Target, Stage 0 sporulation protein A homolog from Heliobacterium: MGTSSDKKSENGKTIIQTDNSSVTVLLVEDNLMNQKLMKILLNKLGYKVDCVNNGLESLTAVTEHQYSLILMDIQMPIMDGLEATRNIRKNEHQYVKNTPIIAVSANRMDEYRDRCFAAGMNDYISKPIEIDELKTKLNYFLSKNCA

Starting antibody Fv, with VH and VL each numbered sequentially: VH: EVQLVESGGGLIQPGGSLRLSCVVSGFSLDLYHVSWIRQAPGKGLEWVSVILGYEYAKYADSVKGRFTISRDSSQNTLYLQMNSLRAEDTAVYYCARHDASEGAWGQGTLVTVSS VL: DIQMTQSPSPLSASVGDRVTITCQASQDIGDYLNWYQQKPGKAPKLLIHDAHYLAAGVPSRFSGSGSGTDFTFTISSLQPEDIATYYCQQGLDIKWTFGGGTKVEIK

A model of the two together, with the target as the first chain:
């Protein structure tokens, strides 16, 4: 039984549907400093964050918890983000299969971005992360994954 | 059930314009990639365009600068604005969903570019 | 761009025959190869995804094999309703490319 302050805020144009405290993002990142940076950014935006260290751990995490969105680093040991994404898209559960996945990577080449999309990623953010871009893309995909 | 329905095809003179629509149901255009694919009469399949992520679009070289893909998320509709049409653009235009296992396609809409 | 070379084209066979179509990619595409069936006047229908997995509702007489650059599509016993053109398609890249197609006809 959840309490929602958004139900109290029913003024049309002034209602902000940004109660991000009910939204948990899975961050898949093998570098601890990058985890810390991204967690700080996401916490500032009001999101809860679970972190895992590689693509294989992400496959376990999505079967144990329902995440609203996944931020997926690409180059990781054990299982990279492309392989992890392809496996998530093959999951039998629709809510796992349909979870928005945004790639995060230092690589800006078009061919690399295209491979991320081909693997089933929904969008791509290049490092260094710009908070306005991150906020815009999170809001876009989180508003679509509310069902 | 997943469905894609194309419309907006017709007969047009070279240099003209048409806008194709692809209305989808059973899934969100914001969560699945959908491409435009075309097939000239008696010919094979040719990828045309896809819109990706928030606002990233890609095009086949043969249509760059003439075609513009766009999406209206509120109507779950994908568009292909085709300008400066040429005879070689004559084809059945399909929309097709990118996914691992289902492979959903629409039934296509015919565009004929002829004097 | 990843080039897909498909053979034979065309192909004539009798009902009951084993039909084999091959597809070669210009680079390693792993298992990311799909097979489609297209009947005249209809949209392509996915038969095989990821080289060898049957799409839902597809009869077991259809199969696919291969990985990397060389792929094979097989109809174990050709039926009259299998008269169609068959296409391979690579899905490694977001820009899909297709083989030239194989039109299968009854002798």
């Amino acid at each position: 039984m959840g309490t929602s302050s958004d139900k109290k805020s029913e003024n049309g144009k002034t209602i902000i549907q940004t109660d991000n405290s009910s939204v948990t993002v899975l961050l898949v990142e093998d570098n601890l400093m990058n985890q810390k940076l991204m967690k700080i950014l996401l916490n500032k935006l009001g999101y809860k964050v679970d972190c895992v260290n590689n693509g294989l751990e992400s496959l376990t995490a999505v079967t144990e918890h329902q995440y609203s969105l996944i931020l997926m680093d690409i180059q990781m040991p054990i299982m990279d983000g492309l392989e992890a994404t392809r496996n998530i898209r093959k999951n039998e559960h629709q809510y796992v299969k349909n979870t928005p996945i945004i790639a995060v990577s230092a690589n800006r080449m078009d061919e690399y971005r295209d491979r991320c999309f081909a693997a089933g990623m929904n969008d791509y953010i290049s490092k260094p992360i710009e908070i306005d871009e991150l906020k815009t893309k999170l809001n876009y995909f989180l508003s679509k994954n509310c069902a | 059930e997943v469905q894609l329905v194309e419309s907006g095809g017709g007969l047009i003179q070279p240099g003209g314009s048409l806008r194709l629509s692809c209305v989808v149901s059973g899934f969100s255009l914001d969560l699945y990639h959908v491409s435009w694919i075309r097939q000239a009469p008696g010919k094979g399949l040719e990828w045309v365009s896809v819109i990706l992520g928030y606002e990233y679009a890609k095009y086949a070289d043969s249509v760059k600068g003439r075609f513009t893909i766009s999406r209206d998320s509120s109507q779950n509709t994908l568009y292909l604005q085709m300008n400066s049409l040429r005879a070689e653009d004559t084809a059945v235009y399909y929309c097709a969903r990118h996914d691992a296992s289902e492979g959903a396609w629409g039934q296509g809409t015919l565009v004929t570019v002829s004097s | 761009d990843i080039q897909m070379t498909q053979s034979p084209s065309p192909l004539s066979a009798s009902v009951g025959d084993r039909v084999t179509i091959t597809c070669q990619a210009s680079q390693d595409i792993g298992d990311y190869l799909n097979w489609y069936q297209q009947k005249p006047g209809k949209a392509p229908k996915l038969l095989i995804h990821d080289a060898h997995y049957l799409a839902a509702g597809v009869p077991s007489r259809f199969s696919g094999s291969g990985s990397g650059t060389d792929f094979t599509f097989t109809i174990s016993s050709l039926q009259p309703e299998d008269i169609a053109t068959y296409y391979c398609q690579q899905g490694l890249d977001i820009k899909w490319t297709f083989g030239g197609g194989t039109k299968v006809e009854i002798k």

All structures and effects on binding here are computed predictions, not measurements.

## Step 1: VL 92 and 94

Do VL Leu92Glu and Ile94Arg reduce predicted binding?

Result: Yes, they reduce it relative to the parent, the best design so far, which here is the starting antibody.

In CDR-L3, Leu92 rests against target Arg115, whereas Glu92 only grazes target Ala118. Arg94 keeps Ile94's packing on the target's Phe117 and Ala118 but loses Asp114. Some VH contacts also disappear, suggesting a wider disturbance.

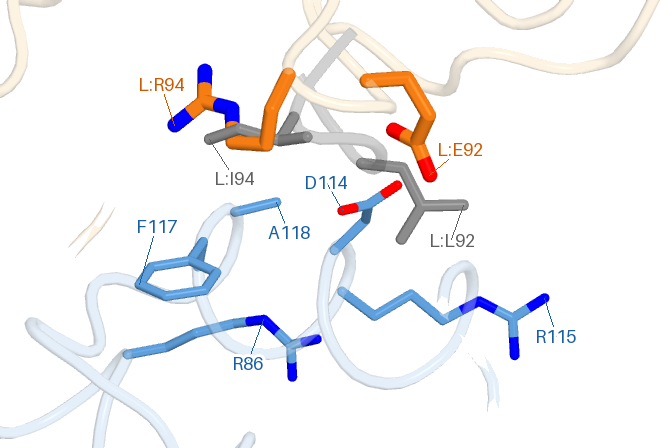
VL Leu92Glu and Ile94Arg near target Asp114, Arg115 and Phe117, with old side chains gray, new ones orange and target residues blue. These views use one predicted model apiece and draw its polar contacts as dashes; the text follows the consensus of the predictions, so the two can differ.

## Step 2: VH 52 and 54, VL 50

With VH Leu52Glu, VH Tyr54Phe and VL Asp50Asn, is predicted binding stronger or weaker?

Result: Much weaker.

The variant has no reliable placement on the target. In the parent, Leu52 and Tyr54 of CDR-H2 pack against target Phe117 and Tyr140, respectively, and VL Asp50 pairs with target Lys90. Putting a charge beside a phenyl ring while removing a salt bridge is plausibly costly.

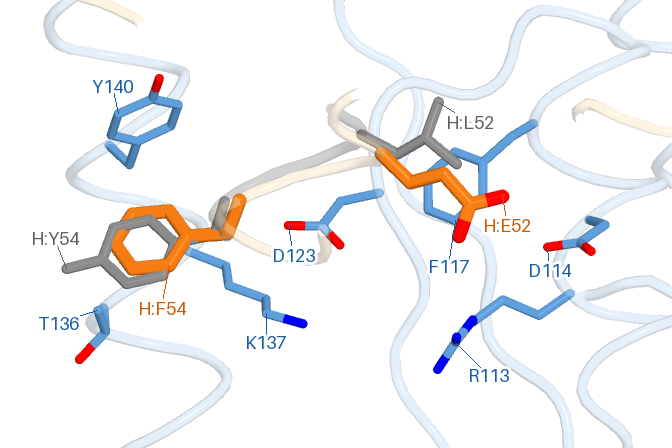
VH Leu52Glu and Tyr54Phe with target Phe117, Asp123 and Tyr140.

## Step 3: VH 52 and 53

Is the modelled binder improved by VH Leu52Phe and Gly53Ser?

Result: It appears not; binding worsens.

Phe52 still meets target Phe117, but Ser53 loses glycine's backbone hydrogen bond to target Asn122, and VH Tyr54 comes off target Tyr140. The loop may lack room for the added bulk.

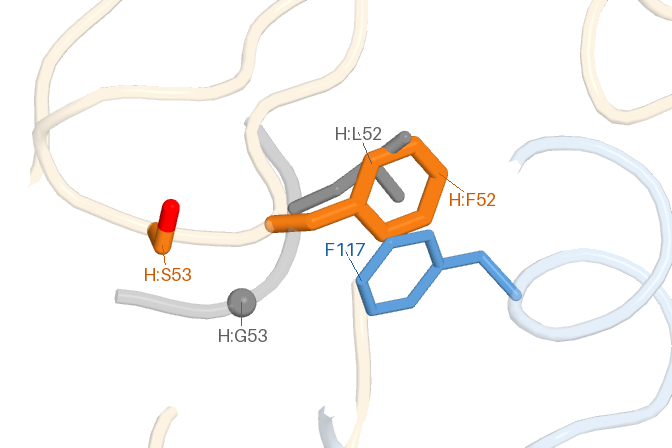
VH Leu52Phe and Gly53Ser beside target Phe117, with the parent laid onto the new pose.

## Step 4: VH 30, 54 and 100

Do VH Asp30Tyr, Tyr54Lys and Ala100Ser hurt or help predicted binding?

Result: Neither.

Tyr30 packs on target Tyr140 but gives up Asp30's hydrogen bond to it and salt bridge to target Lys144. Lys54 keeps the backbone bond to target Asp123 while losing Tyr140. Ser100 trades packing on target Lys90 for a hydrogen bond to the backbone of target Arg89. Gains and losses seem to cancel.

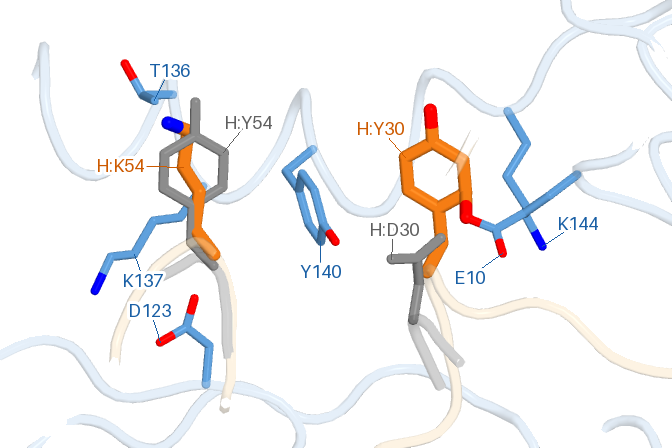
VH Asp30Tyr and Tyr54Lys with target Asp123, Tyr140 and Lys144.

## Step 5: VH 52, VL 32

Would VH Leu52Ala and VL Tyr32His hurt the binder's modelled grip?

Result: No, they would improve it, and this variant becomes the parent.

Both smaller residues keep their partners: Ala52 sits on target Phe117 and His32 on target Arg86. VH His33 gains a hydrogen bond to the Phe117 backbone. Less bulk may let the surfaces settle together, though neither substitution is tested alone.

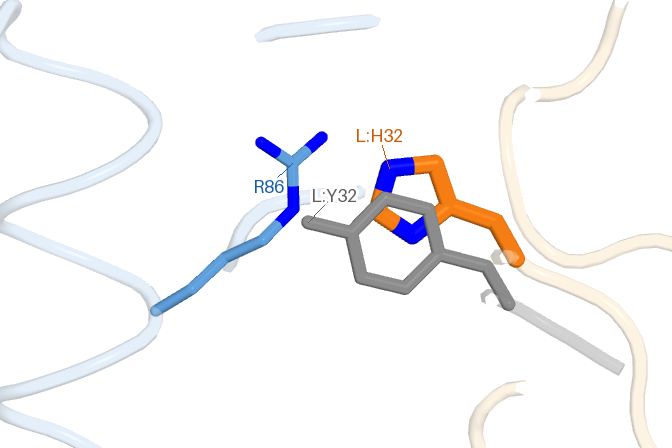
VL Tyr32His beside target Arg86.

## Step 6: VH 52, VL 92

Do VH Ala52Lys and VL Leu92Gln reduce predicted binding?

Result: Yes, sharply.

Lys52 still touches target Phe117 and hydrogen-bonds to the backbone of target Asn122, but VH Gly53 and Tyr54 lose their backbone bonds to target Asn122 and Asp123. The long side chain probably pushes the loop out of position. Gln92 also forfeits the packing on target Arg115.

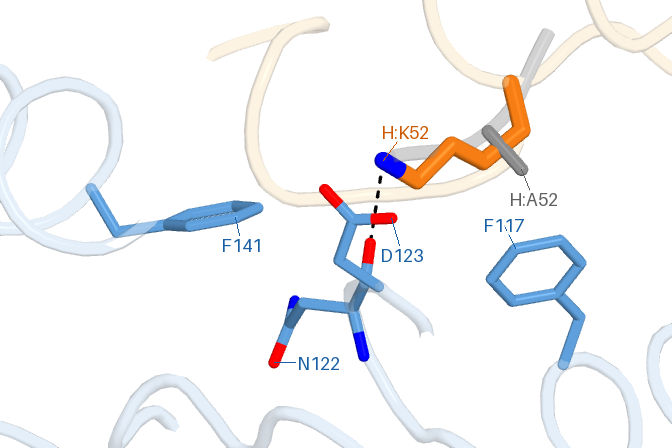
VH Ala52Lys with target Phe117, Asn122 and Asp123.

## Step 7: VH 53 and 56

Is predicted binding stronger or weaker with VH Gly53Phe and Tyr56Asn?

Result: Far weaker.

No convincing complex emerges. A phenyl ring likely crowds the spot where Gly53 bonds to target Asn122. Asparagine is probably too small to replace Tyr56, which lies against the target's Arg113 and Phe117 and hydrogen-bonds to Asp114.

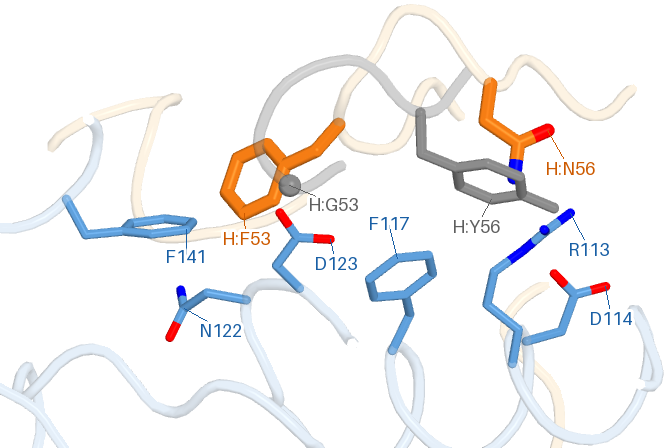
VH Gly53Phe and Tyr56Asn with target Arg113, Asp114, Phe117 and Asn122.

## Step 8: VH 30 and 56

Do VH Asp30Glu and Tyr56Lys improve the modelled binder?

Result: It appears not; binding worsens greatly.

Glu30 still touches target Tyr140 and Lys144, without the hydrogen bond or salt bridge. Lys56 finds no lasting partner, despite the nearby negative charge of target Asp114. Since Step 4 tolerates losing those Asp30 bonds, the missing aromatic ring is the likelier cause.

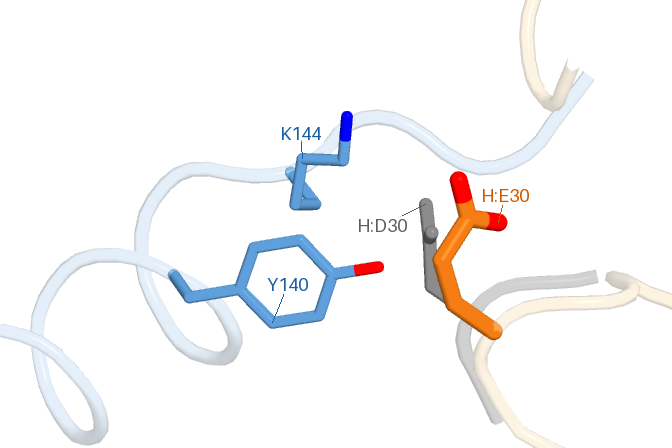
VH Asp30Glu beside target Tyr140 and Lys144.

## Step 9: VL 50, 92 and 93

Do VL Asp50Glu, Leu92Thr and Asp93Asn hurt or help predicted binding?

Result: Neither.

Glu50 loses the salt bridge to target Lys90, and Thr92 only brushes target Arg115. In return, Asn93 removes a negative charge next to target Asp114, and VL Ile94 gains a backbone hydrogen bond to that residue. These effects may offset each other.

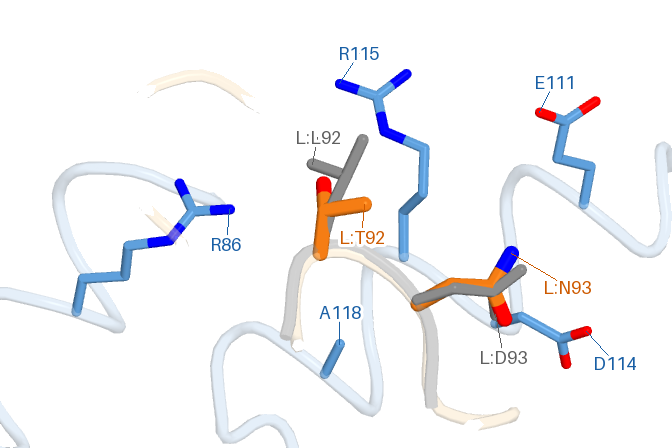
VL Leu92Thr and Asp93Asn near target Asp114, Arg115 and Ala118.

## Step 10: VH 30 and 101

Would VH Asp30Gly and Ser101Asn weaken the modelled grip?

Result: No, they would improve it, and both carry forward.

Gly30 gives up the bonds to target Tyr140 and Lys144, while Asn101 in CDR-H3 just reaches target Lys90 and Lys97. The gains lie elsewhere in CDR-H1: VH Ser28 hydrogen-bonds to the backbone of target Asn145, and VH Leu31 packs against target Cys146. Glycine's flexibility may permit this fit.

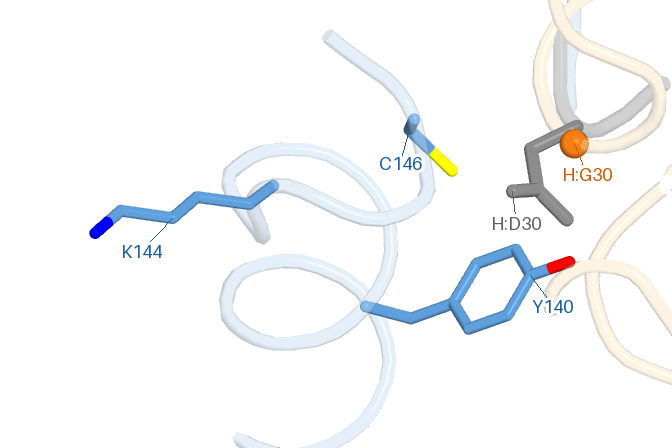
VH Asp30Gly with target Tyr140, Lys144 and Cys146.

## Step 11: VL 49 and 93

Do VL His49Asp and Asp93Glu reduce predicted binding?

Result: Yes, they reduce it.

Framework His49 has no regular target contact, and Asp49 hardly reaches target Lys90. Glu93 merely moves the unfavorable charge pairing from target Asp114 to target Glu111. The loss of VH Glu102's salt bridge to target Lys97 may also contribute.

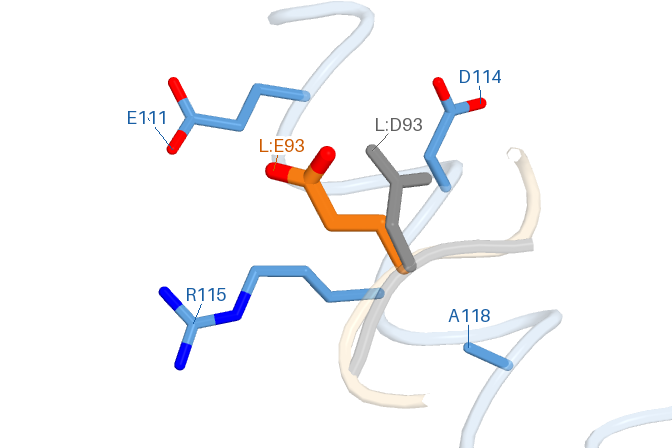
VL Asp93Glu near target Glu111 and Asp114.

## Step 12: VL 91, 92 and 93

With VL Gly91Asn, Leu92Asp and Asp93Ser, is predicted binding stronger or weaker?

Result: Stronger, making this the new parent.

Position 91, previously just brushing target Ala118, now hydrogen-bonds through its backbone to target Arg86. Asp92 replaces packing on target Arg115 with a salt bridge. Ser93 removes the like charge beside target Asp114, to which VL Ile94 gains a backbone bond. Shifting the acid by one position seems to match the target's charges better.

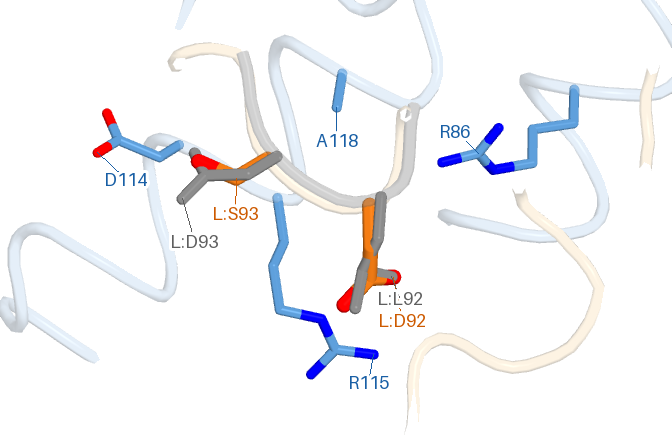
VL Leu92Asp and Asp93Ser with target Arg86, Asp114 and Arg115.

## Step 13: VH 32 and 54

Is the modelled binder improved by VH Tyr32His and Tyr54Phe?

Result: It appears not; binding is about equal, so the parent stays.

His32 loses tyrosine's hydrogen bond to target Asn98. Phe54 drops target Lys137 but keeps the backbone bond to Asp123 and the packing on Thr136 and Tyr140. Neither tyrosine hydroxyl seems essential.

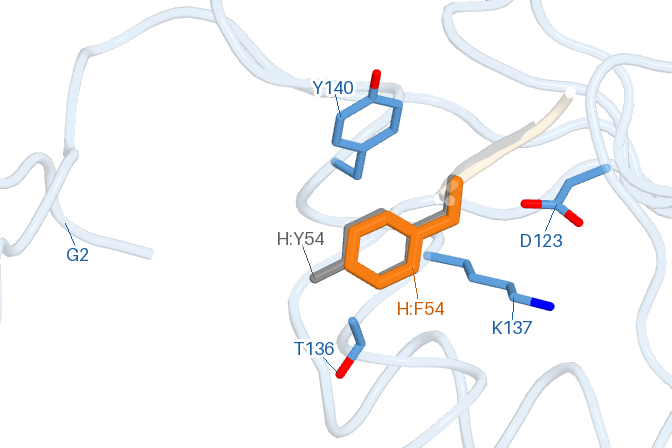
VH Tyr54Phe with target Asp123, Thr136, Lys137 and Tyr140.

## Step 14: VL 91, 92 and 94

Do VL Asn91Leu, Asp92Gln and Ile94Lys hurt or help predicted binding?

Result: They hurt badly.

The binder cannot be placed with confidence, so any explanation is tentative. Gln92 lacks the charge that pairs with target Arg115, Lys94 puts a charge where isoleucine packs on target Phe117, and Leu91 may disturb the backbone bond to target Arg86.

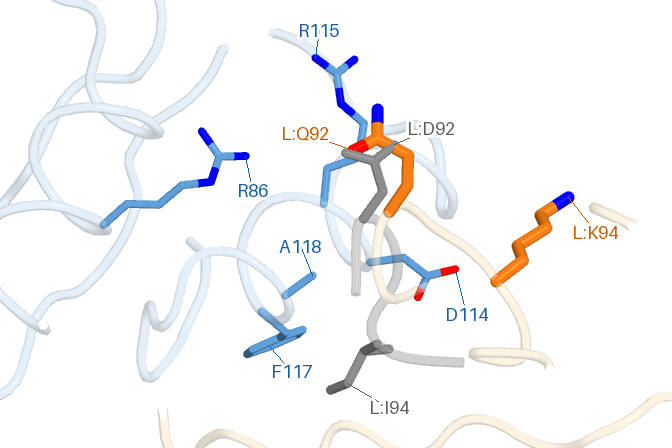
VL Asp92Gln and Ile94Lys with target Asp114, Arg115 and Phe117.

## Step 15: VH 28 and 30

Would VH Ser28Thr and Gly30Ser hurt the modelled grip?

Result: No, binding should hold steady, and the parent is retained.

Thr28 loses the hydrogen bond to target Asn145 and loosens against target Cys146, while Ser30 gains packing on target Tyr140. This edge of the interface appears to accept different small residues.

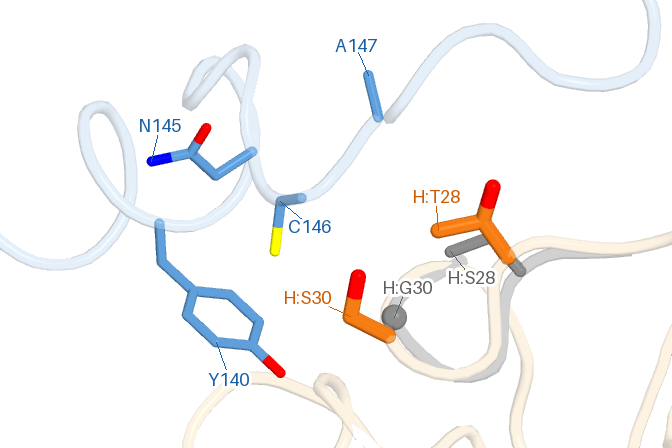
VH Ser28Thr and Gly30Ser with target Tyr140, Asn145 and Cys146.

## Step 16: VH 54, VL 50 and 91

Do VH Tyr54Gly, VL Asp50His and VL Asn91Phe reduce predicted binding?

Result: Yes, by a wide margin.

Gly54 holds none of tyrosine's contacts, even the backbone bond to target Asp123. His50 touches target Lys90 without a salt bridge. Phe91 loses the bond to target Arg86; VL Asp92 picks one up but lets go of target Arg115. Damage across both chains probably adds up.

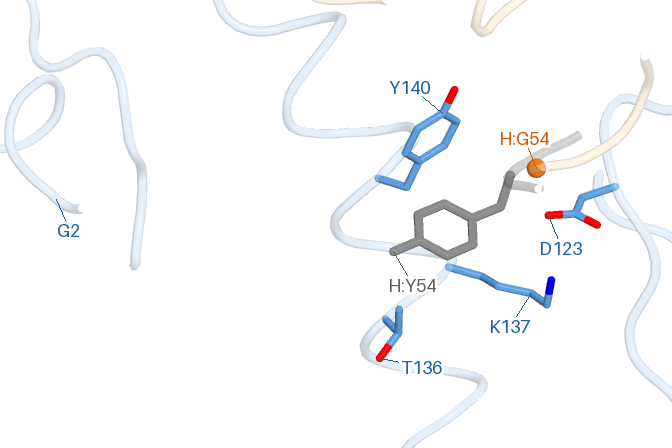
VH Tyr54Gly with target Asp123, Thr136, Lys137 and Tyr140.

## Step 17: VH 31 and 54

Is predicted binding stronger or weaker with VH Leu31Thr and Tyr54Lys?

Result: Weaker.

Thr31 keeps the backbone bond to target Asn122 but swaps packing on target Cys146 for Asn98. Lys54 retains only its backbone bond to target Asp123. In Step 4, lysine is tolerated while still touching target Thr136, with VH Tyr30 covering target Tyr140, so its cost may depend on its neighbors.

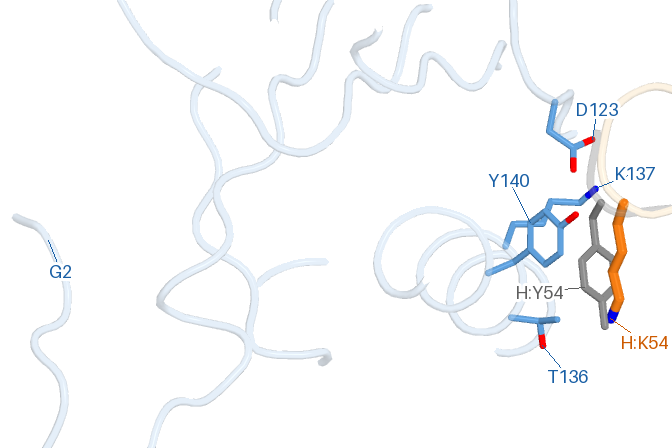
VH Tyr54Lys with target Asp123, Thr136, Lys137 and Tyr140.

## What this target wants

The best design comes from Step 12 and is predicted to bind far better than the start, with a confidently modelled interface. It carries VH Asp30Gly, Leu52Ala and Ser101Asn, and VL Tyr32His, Gly91Asn, Leu92Asp and Asp93Ser.

Final sequence: VH: EVQLVESGGGLIQPGGSLRLSCVVSGFSLGLYHVSWIRQAPGKGLEWVSVIAGYEYAKYADSVKGRFTISRDSSQNTLYLQMNSLRAEDTAVYYCARHDANEGAWGQGTLVTVSS VL: DIQMTQSPSPLSASVGDRVTITCQASQDIGDHLNWYQQKPGKAPKLLIHDAHYLAAGVPSRFSGSGSGTDFTFTISSLQPEDIATYYCQQNDSIKWTFGGGTKVEIK

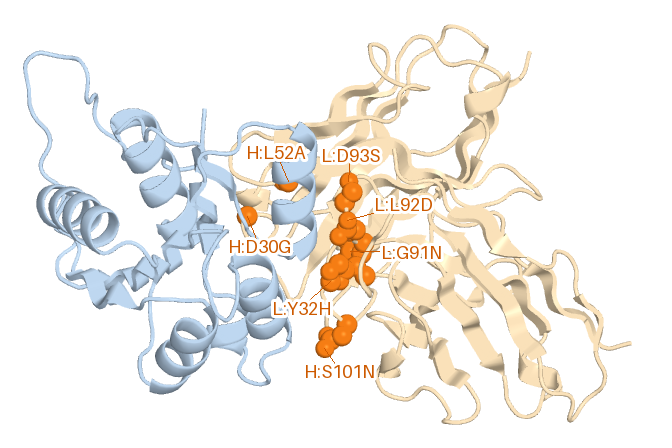
The final complex, with the target pale blue, the binder pale orange and side chains that differ from the start as orange spheres.

The predictions favor surrounding target Phe117 with VH His33, a small VH Ala52, aromatic VH Tyr56 and hydrophobic VL Ile94. Backbone hydrogen bonds from VH 31, 53 and 54 hold target Asn122 and Asp123, with glycine preferred at 53 and a ring at 54 to cover target Thr136 and Tyr140. A small residue suits VH 30.

The favored charges complement the target's: VL Asp92 with Arg115, VL Asp50 with Lys90, VH Glu102 with Lys97 and VH Lys58 with Asp114. VL His32 and the backbone of VL Asn91 engage target Arg86.

Because every substitution is tried in combination, individual roles remain inferences. The predictions nevertheless argue against bulk or charge at VH 52, larger residues at VH 53, losing the ring at VH 56, a positive charge at VL 94 and an acid at VL 93.